A histidine on one of the target's helices stands at the heart of this binding site, with acidic side chains and hydrophobic patches around it. The target is a DoxX family protein from Oligoflexus, possibly a single domain of it, and the binder is a nanobody.

Target sequence: MRSKIGWVLSVLPSLLLLFSGFNKIMATEEVLAGLTHFGIDPAHIKGLGVLEIMITLLYLIPRTSFIGAILLTGWMGGAIFTHVRVGDPYFMQVAVAFLIWIGFGLRHYSEVLPLLGMRKPTR

Starting nanobody: QVQLVESGGGLVQAGGSLRLSCAASGNLPPHNLWGWYRQTPGSQRELVATINYHDDYYAGNTNYVDSVKGRFTISGDNAKNTVYLQMSSLKPEDTAVYYCNLLQKGLGGFFFRLYWGQGTQVTVSS

Backbone model:
């Protein structure tokens, strides 16, 4: 049950991140206008799209999911700061960052609970 | 849905001036970027000017393509959900269909939508 919920909470934000990464690779008119809104130089947008997709895939792959979660935390931190810089609401970016870790924690429940001090060692 | 209506186009002699307007209707979210683009037959749409709603957080809240700097001015009236393009010192090369657009952020910025007007013809004669 926890693992299935963990996967749902992981996949939903991952779909948003993959869609966003794909649009960056395509350098759509919508992405370019968004970069103008944020005051960001578009020179590296395709590479950032590839990076976003790659770290999201690392997060979804169980063997690399911890590294993926760490990298996505950095990604979402950058997204939060980008919104703060222009006075945009940023609660969605924070929510995605928390969902990433809740999803990770539920997928790896037995490994995470002791790290939080919430589970006593089994004899 | 957002709907955009352009007005103010027409025929003008070289050296003349026009003021384009673009009014938005519908549920307009905060933090939008307005833009003016132009297109000649057989070419892609070219960015002309943009204005960002959150100019209090930017040095320079407007942006222009080099060919129109000093001649065109973009401005906005947030109370009327309207953006303007003041075009001065017009040249025959400025002849095009002018489109306004509006950027909408979706799902808090995970995707973007552009809304386009139908366009207004600007013709600059010698």
């Amino acid at each position: 049950m926890r693992s299935k919920i963990g996967w749902v909470l992981s996949v939903l934000p991952s779909l948003l991140l993959l869609f966003s990464g794909f649009n960056k690779i395509m350098a759509t008119e919508e992405v370019l206008a968004g970069l103008t809104h944020f005051g960001i130089d578009p020179a590296h947008i395709k590479g950032l799209g590839v990076l976003e997709i790659m770290i999201t895939l690392l997060y979804l792959i169980p063997r690399t999911s911890f590294i993926g979660a760490i990298l996505l935390t950095g990604w979402m931190g950058g997204a939060i700061f980008t919104h703060v810089r222009v006075g945009d609401p940023y609660f969605m970016q924070v929510a995605v960052a928390f969902l990433i870790w809740i999803g990770f924690g539920l997928r790896h429940y037995s490994e995470v609970l002791p790290l939080l001090g919430m589970r006593k060692p089994t004899r | 849905q957002v709907q955009l209506v352009e007005s103010g186009g027409g025929l003008v002699q070289a050296g003349g001036s026009l003021r384009l307007s673009c009014a938005a209707s519908g549920n307009l979210p905060p933090h939008n970027l307005w833009g003016w683009y132009r297109q000649t037959p057989g070419s892609q749409r070219e960015l002309v000017a943009t204005i960002n709603y959150h100019d209090d957080y930017y040095a320079g809240n407007t942006n222009y393509v080099d060919s129109v700097k000093g001649r065109f001015t973009i401005s906005g009236d947030n109370a009327k959900n309207t953006v303007y393009l003041q075009m001065s010192s017009l040249k025959p090369e400025d002849t095009a269909v002018y489109y306004c657009n509006l950027l909408q952020k979706g799902l808090g910025g995970f995707f973007f939508r552009l809304y386009w007007g139908q366009g207004t013809q600007v013709t600059v004669s010698s």

That histidine is the target's H37, and the nanobody starts with N52 hydrogen-bonded to it. Numbering is sequential along each chain, without an antibody scheme. Every structure and binding effect here is computed; none is measured. Each step makes one or more replacements in the incumbent, the best design so far, and is judged against it.

## Step 1: position 114

Problem. In the nanobody's CDR3, L114 rests on target E29, E30 and A33. After L114->N, is the binder predicted to attach better?

Solution. No, it is predicted to attach less well, and the incumbent stays. No reliable pose emerges. Asparagine probably cannot supply the nonpolar surface that leucine lays against alanine and the glutamate stems.

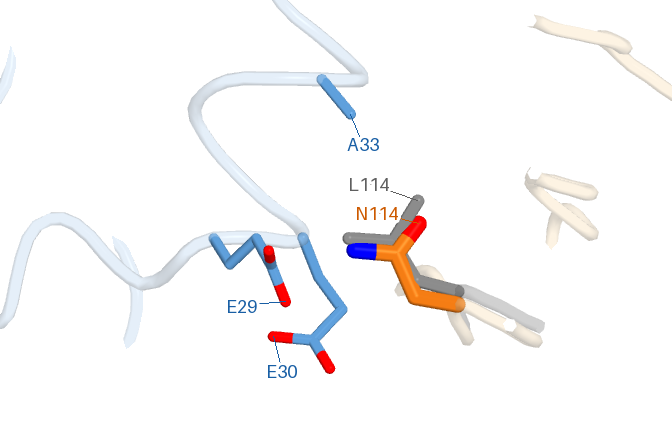
L114->N beside E29, E30 and A33, with the old side chain gray, the new one orange and target residues blue. Dashes in these pictures mark polar contacts in a single prediction; the text counts only contacts that most of the models share.

## Step 2: position 109

Problem. G109 in CDR3 only grazes target H83 and Q93. Characterise the predicted binding outcome of G109->K.

Solution. Predicted binding is essentially unchanged, so glycine stays. Lysine leans on target H83, and binder L47 and T50 reach target T36 and H37. However, binder G108 loses its backbone hydrogen bonds to H83 and Q93, and binder F112 leaves target G34. Gains and losses may cancel.

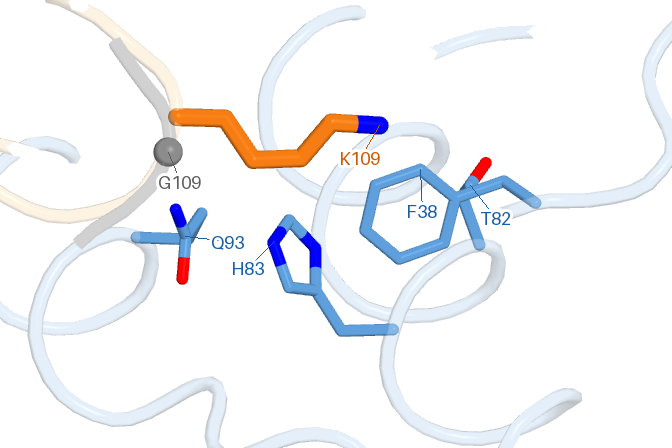
G109->K with target F38, T82, H83 and Q93.

## Step 3: position 112

Problem. F112 in CDR3 lies against target E30, G34 and F38. Predict the effect of F112->Y on complex formation.

Solution. Complex formation is predicted to be favoured, and this design becomes the incumbent. Tyrosine keeps only the E30 contact. Binder L47 and T50 meet target T36 and H37, while binder G108 loses its bond to target H83. The contacts do not clearly explain the gain, though a hydroxyl may suit the polar surroundings of E30.

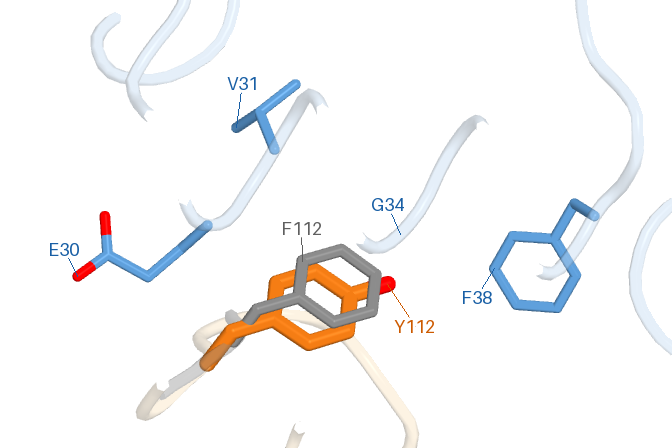
F112->Y with target E30, V31, G34 and F38.

## Step 4: positions 33 and 111

Problem. L33 in CDR1 now touches target H37, and F111 in CDR3 touches target F19. Should we expect better attachment after L33->I + F111->Y?

Solution. Yes, better attachment is predicted, and both replacements enter the incumbent. Each keeps its partner, while binder T50 leaves H37. Conservative changes may refine the fit, but neither can be credited separately.

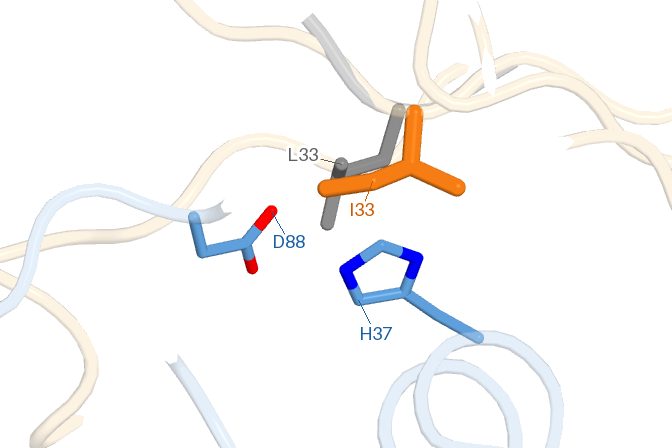
L33->I with target H37 and D88.

## Step 5: position 31

Problem. H31 in CDR1 sits against target P89. How would you characterise predicted binding after H31->Y?

Solution. Predicted binding is impaired, so histidine stays. Tyrosine keeps P89, presses on target D88 and hydrogen-bonds to both D88 and H37, while binder Y58 leaves target G87. Added bonds need not pay: the larger ring may disturb its neighbours at this target loop.

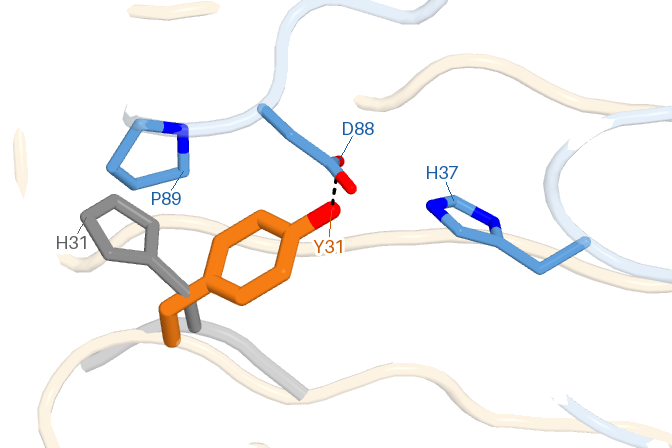
H31->Y with target H37, D88 and P89.

## Step 6: positions 31 and 58

Problem. Binder H31 touches target P89, and Y58 in CDR2 touches target G87. Predict how H31->Y + Y58->P affects complex formation.

Solution. Complex formation is predicted to be disfavoured, and neither replacement is kept. Y31 makes the same contacts as in step 5, and P58 has no lasting partner. Since H31->Y is already a setback alone, we can say only that proline does not rescue it.

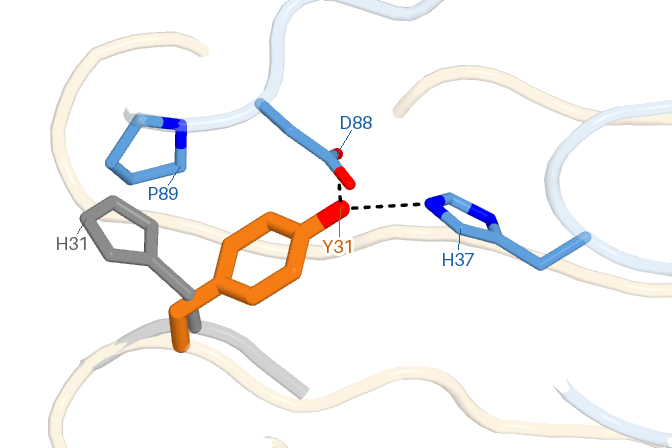
H31->Y in the paired design, with target H37, D88 and P89.

## Step 7: positions 109 and 111

Problem. In CDR3, G109 brushes target Q93 and Y111 rests on target F19. Does G109->N + Y111->K improve predicted attachment?

Solution. No, predicted attachment is far poorer, and the incumbent stands. The model settles on no convincing pose. Losing ring-to-ring packing with F19 is a plausible cause, but so is losing a flexible glycine.

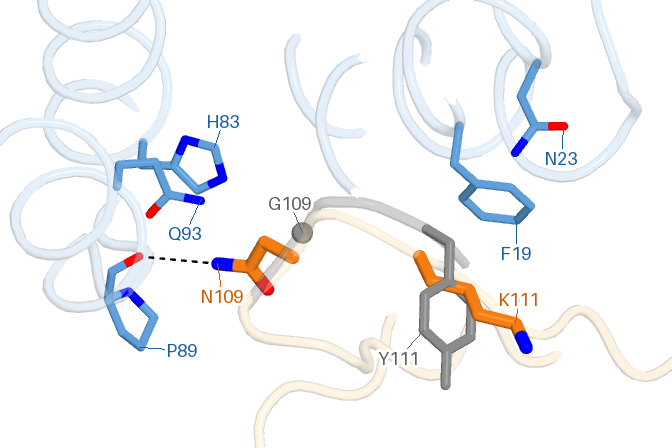
G109->N + Y111->K with target F19, N23, H83, P89 and Q93.

## Step 8: position 54

Problem. H54 in CDR2 has no consistent contact with the target. What binding outcome do you predict for H54->Y?

Solution. Impaired binding is predicted, so histidine remains. Tyrosine reaches target G87, but binder N52 loses its hydrogen bond to the backbone of target V86. The bulkier ring may shift how CDR2 sits.

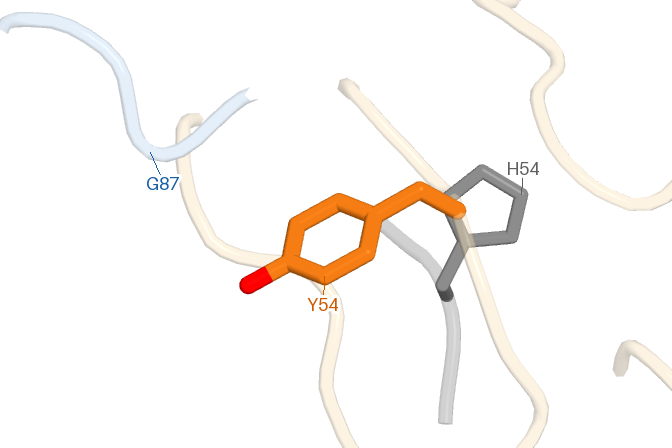
H54->Y with target G87.

## Step 9: position 52

Problem. N52 in CDR2 packs against target H37 and hydrogen-bonds to target D88 and the V86 backbone. Predict the effect of N52->Q on complex formation.

Solution. Complex formation is predicted to be strongly disfavoured, and asparagine stays. Glutamine retains only the D88 bond, and binder Y58 leaves target G87. The amide is the same, so the extra methylene probably makes it too long for the space.

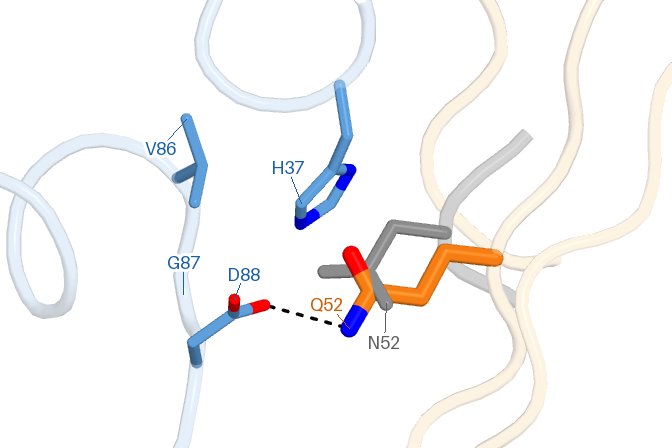
N52->Q with target H37, V86, G87 and D88.

## Step 10: positions 52 and 110

Problem. Binder N52 engages target H37, V86 and D88, while F110 in CDR3 covers target L16, L17, M92 and V96. After N52->M + F110->L, is attachment predicted to improve?

Solution. No, it is predicted to be much weaker, and both are discarded. No dependable pose is found. Methionine may be too long, or leucine too small for the hydrophobic patch; this pair cannot tell us which.

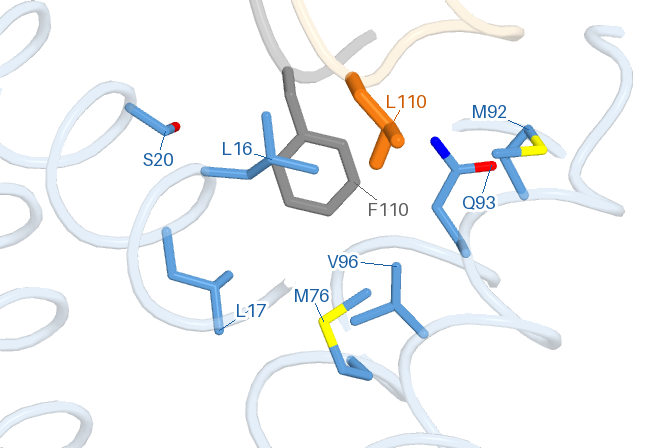
F110->L with target L16, L17, S20, M76, M92, Q93 and V96.

## Step 11: position 52

Problem. Binder N52 still contacts target H37, V86 and D88. Characterise predicted binding after N52->T.

Solution. Predicted binding is about unchanged, and the incumbent is retained. Threonine keeps the packing on H37 without the hydrogen bonds, and binder Y58 leaves target G87. Set beside glutamine, this suggests that a compact fit against H37 matters more than those bonds.

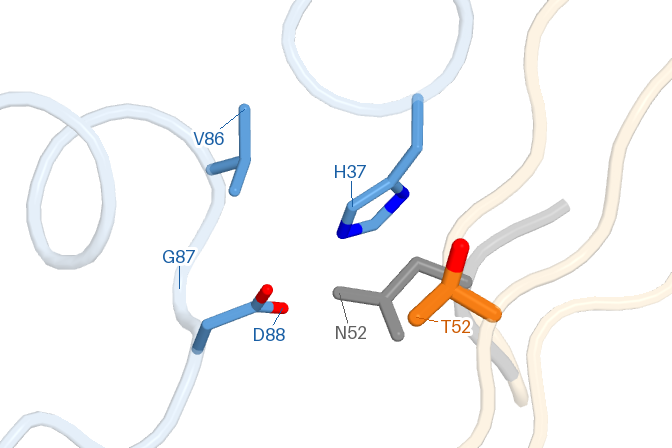
N52->T with target H37, V86, G87 and D88.

## Step 12: position 109

Problem. G109 in CDR3 makes only glancing contact with target Q93. Predict what G109->S does to complex formation.

Solution. Complex formation is predicted to be disfavoured, so glycine stays. Serine hydrogen-bonds to target H83 while binder K105 loses its own bond there. Binder Y112 gains target V31, and binder Y58 loses target G87. Serine may merely displace an existing partner. Crowding alone is an unlikely reason, since the larger lysine is tolerated in the earlier design of step 2.

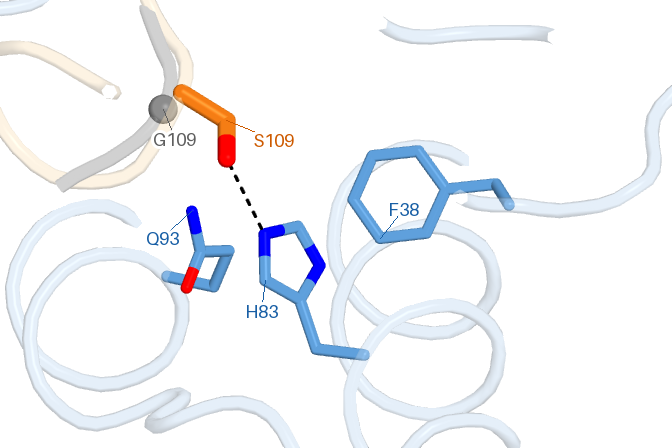
G109->S with target F38, H83 and Q93.

## Step 13: positions 52 and 114

Problem. Binder N52 meets target H37, V86 and D88, and binder L114 meets target E29, E30 and A33. Would you expect better attachment with N52->W + L114->R?

Solution. No, far worse attachment is predicted, and neither is carried forward. The pose becomes uncertain. Tryptophan may overfill the space, and arginine, despite nearby glutamates, sacrifices leucine's nonpolar character. Either could be responsible.

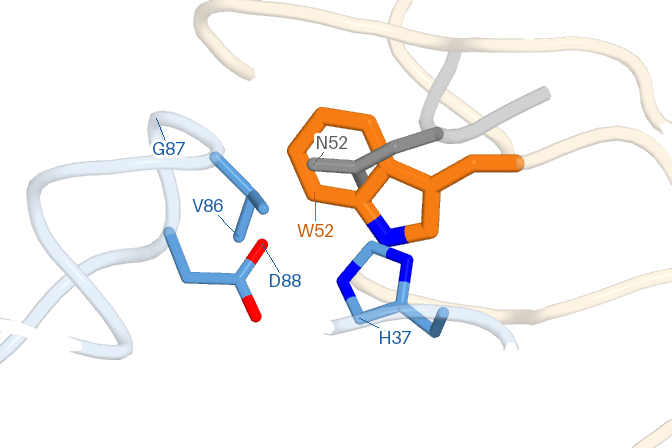
N52->W with target H37, V86, G87 and D88.

## Step 14: position 103

Problem. L103 in CDR3 touches target A33. Characterise the predicted outcome of L103->R.

Solution. Predicted binding is severely impaired, so leucine stays. No trustworthy pose results. A long, charged side chain is probably hard to bury against alanine's methyl group, even with acidic residues in the neighbourhood.

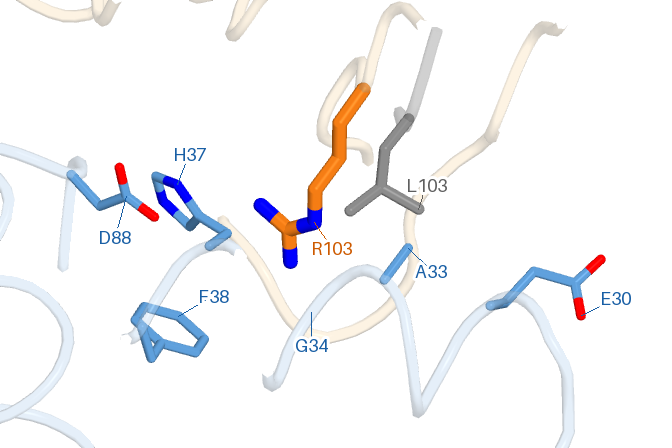
L103->R with target E30, A33, G34, H37, F38 and D88.

## Step 15: position 110

Problem. F110 in CDR3 nestles among target L16, L17, M92 and V96. Predict the effect of F110->Y on complex formation.

Solution. Complex formation is predicted to be strongly disfavoured, and phenylalanine remains. Tyrosine keeps this packing except for L17. Binder Y57 gains target P89, and binder N61 loses its bond to the target V86 backbone. The same hydroxyl that helps at position 112 is probably costly to bury in this greasy patch.

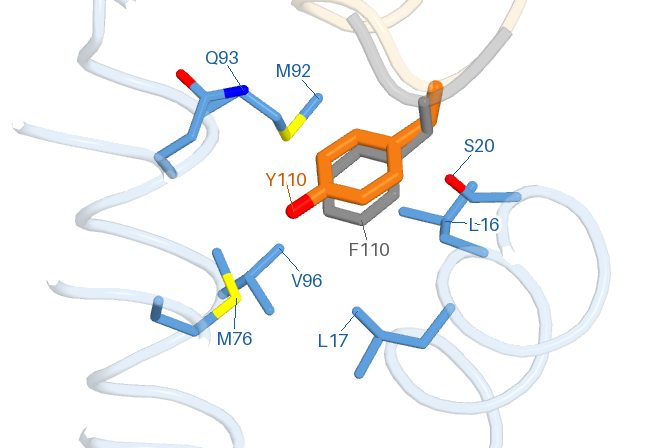
F110->Y with target L16, L17, S20, M76, M92, Q93 and V96.

## Step 16: position 105

Problem. K105 in CDR3 hydrogen-bonds to target H83 and forms a salt bridge with target D88. After K105->P, is the binder predicted to attach better?

Solution. Yes, it is predicted to attach better, and this design becomes the incumbent. Proline has no steady target contact, while binder Y57 gains target P89. The contacts hardly explain the result; proline may stiffen CDR3 in a useful shape, outweighing the lost salt bridge.

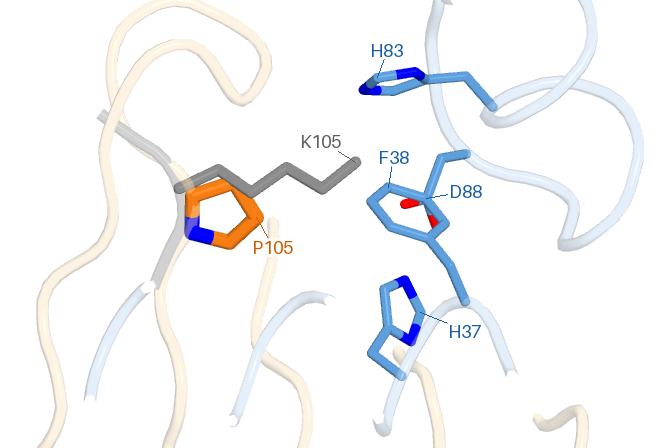
K105->P with target H37, F38, H83 and D88.

## What the target asks of a binder

The best design carries L33->I + K105->P + F111->Y + F112->Y. It is predicted to bind far better than the starting nanobody, with a confidently modelled interface.

Final nanobody: QVQLVESGGGLVQAGGSLRLSCAASGNLPPHNIWGWYRQTPGSQRELVATINYHDDYYAGNTNYVDSVKGRFTISGDNAKNTVYLQMSSLKPEDTAVYYCNLLQPGLGGFYYRLYWGQGTQVTVSS

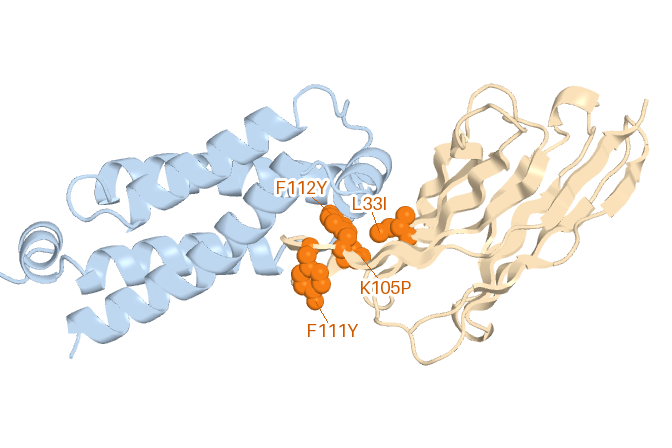
The final complex, with the target pale blue, the binder pale orange and side chains that differ from the start as orange spheres.

The predictions favour a largely nonpolar grip from CDR3: phenylalanine at 110 on target L16, L17, M92 and V96, leucine at 103 on target A33, and leucine at 114 on target E29, E30 and A33. Tyrosines at 111 and 112 suit target F19 and E30, although the evidence for 111 comes only from paired replacements. Proline is favoured at 105, and nothing tried improves on glycine at 109.

Against target H37, the predictions favour a compact residue at binder position 52, asparagine or threonine, alongside I33. Near the target's G87 to P89 loop, they prefer histidine to tyrosine at binder positions 31 and 54.

They argue against a hydroxyl at 110, polar or charged substitutes for L103 and L114, a longer side chain at 52, and assuming that an extra hydrogen bond will help.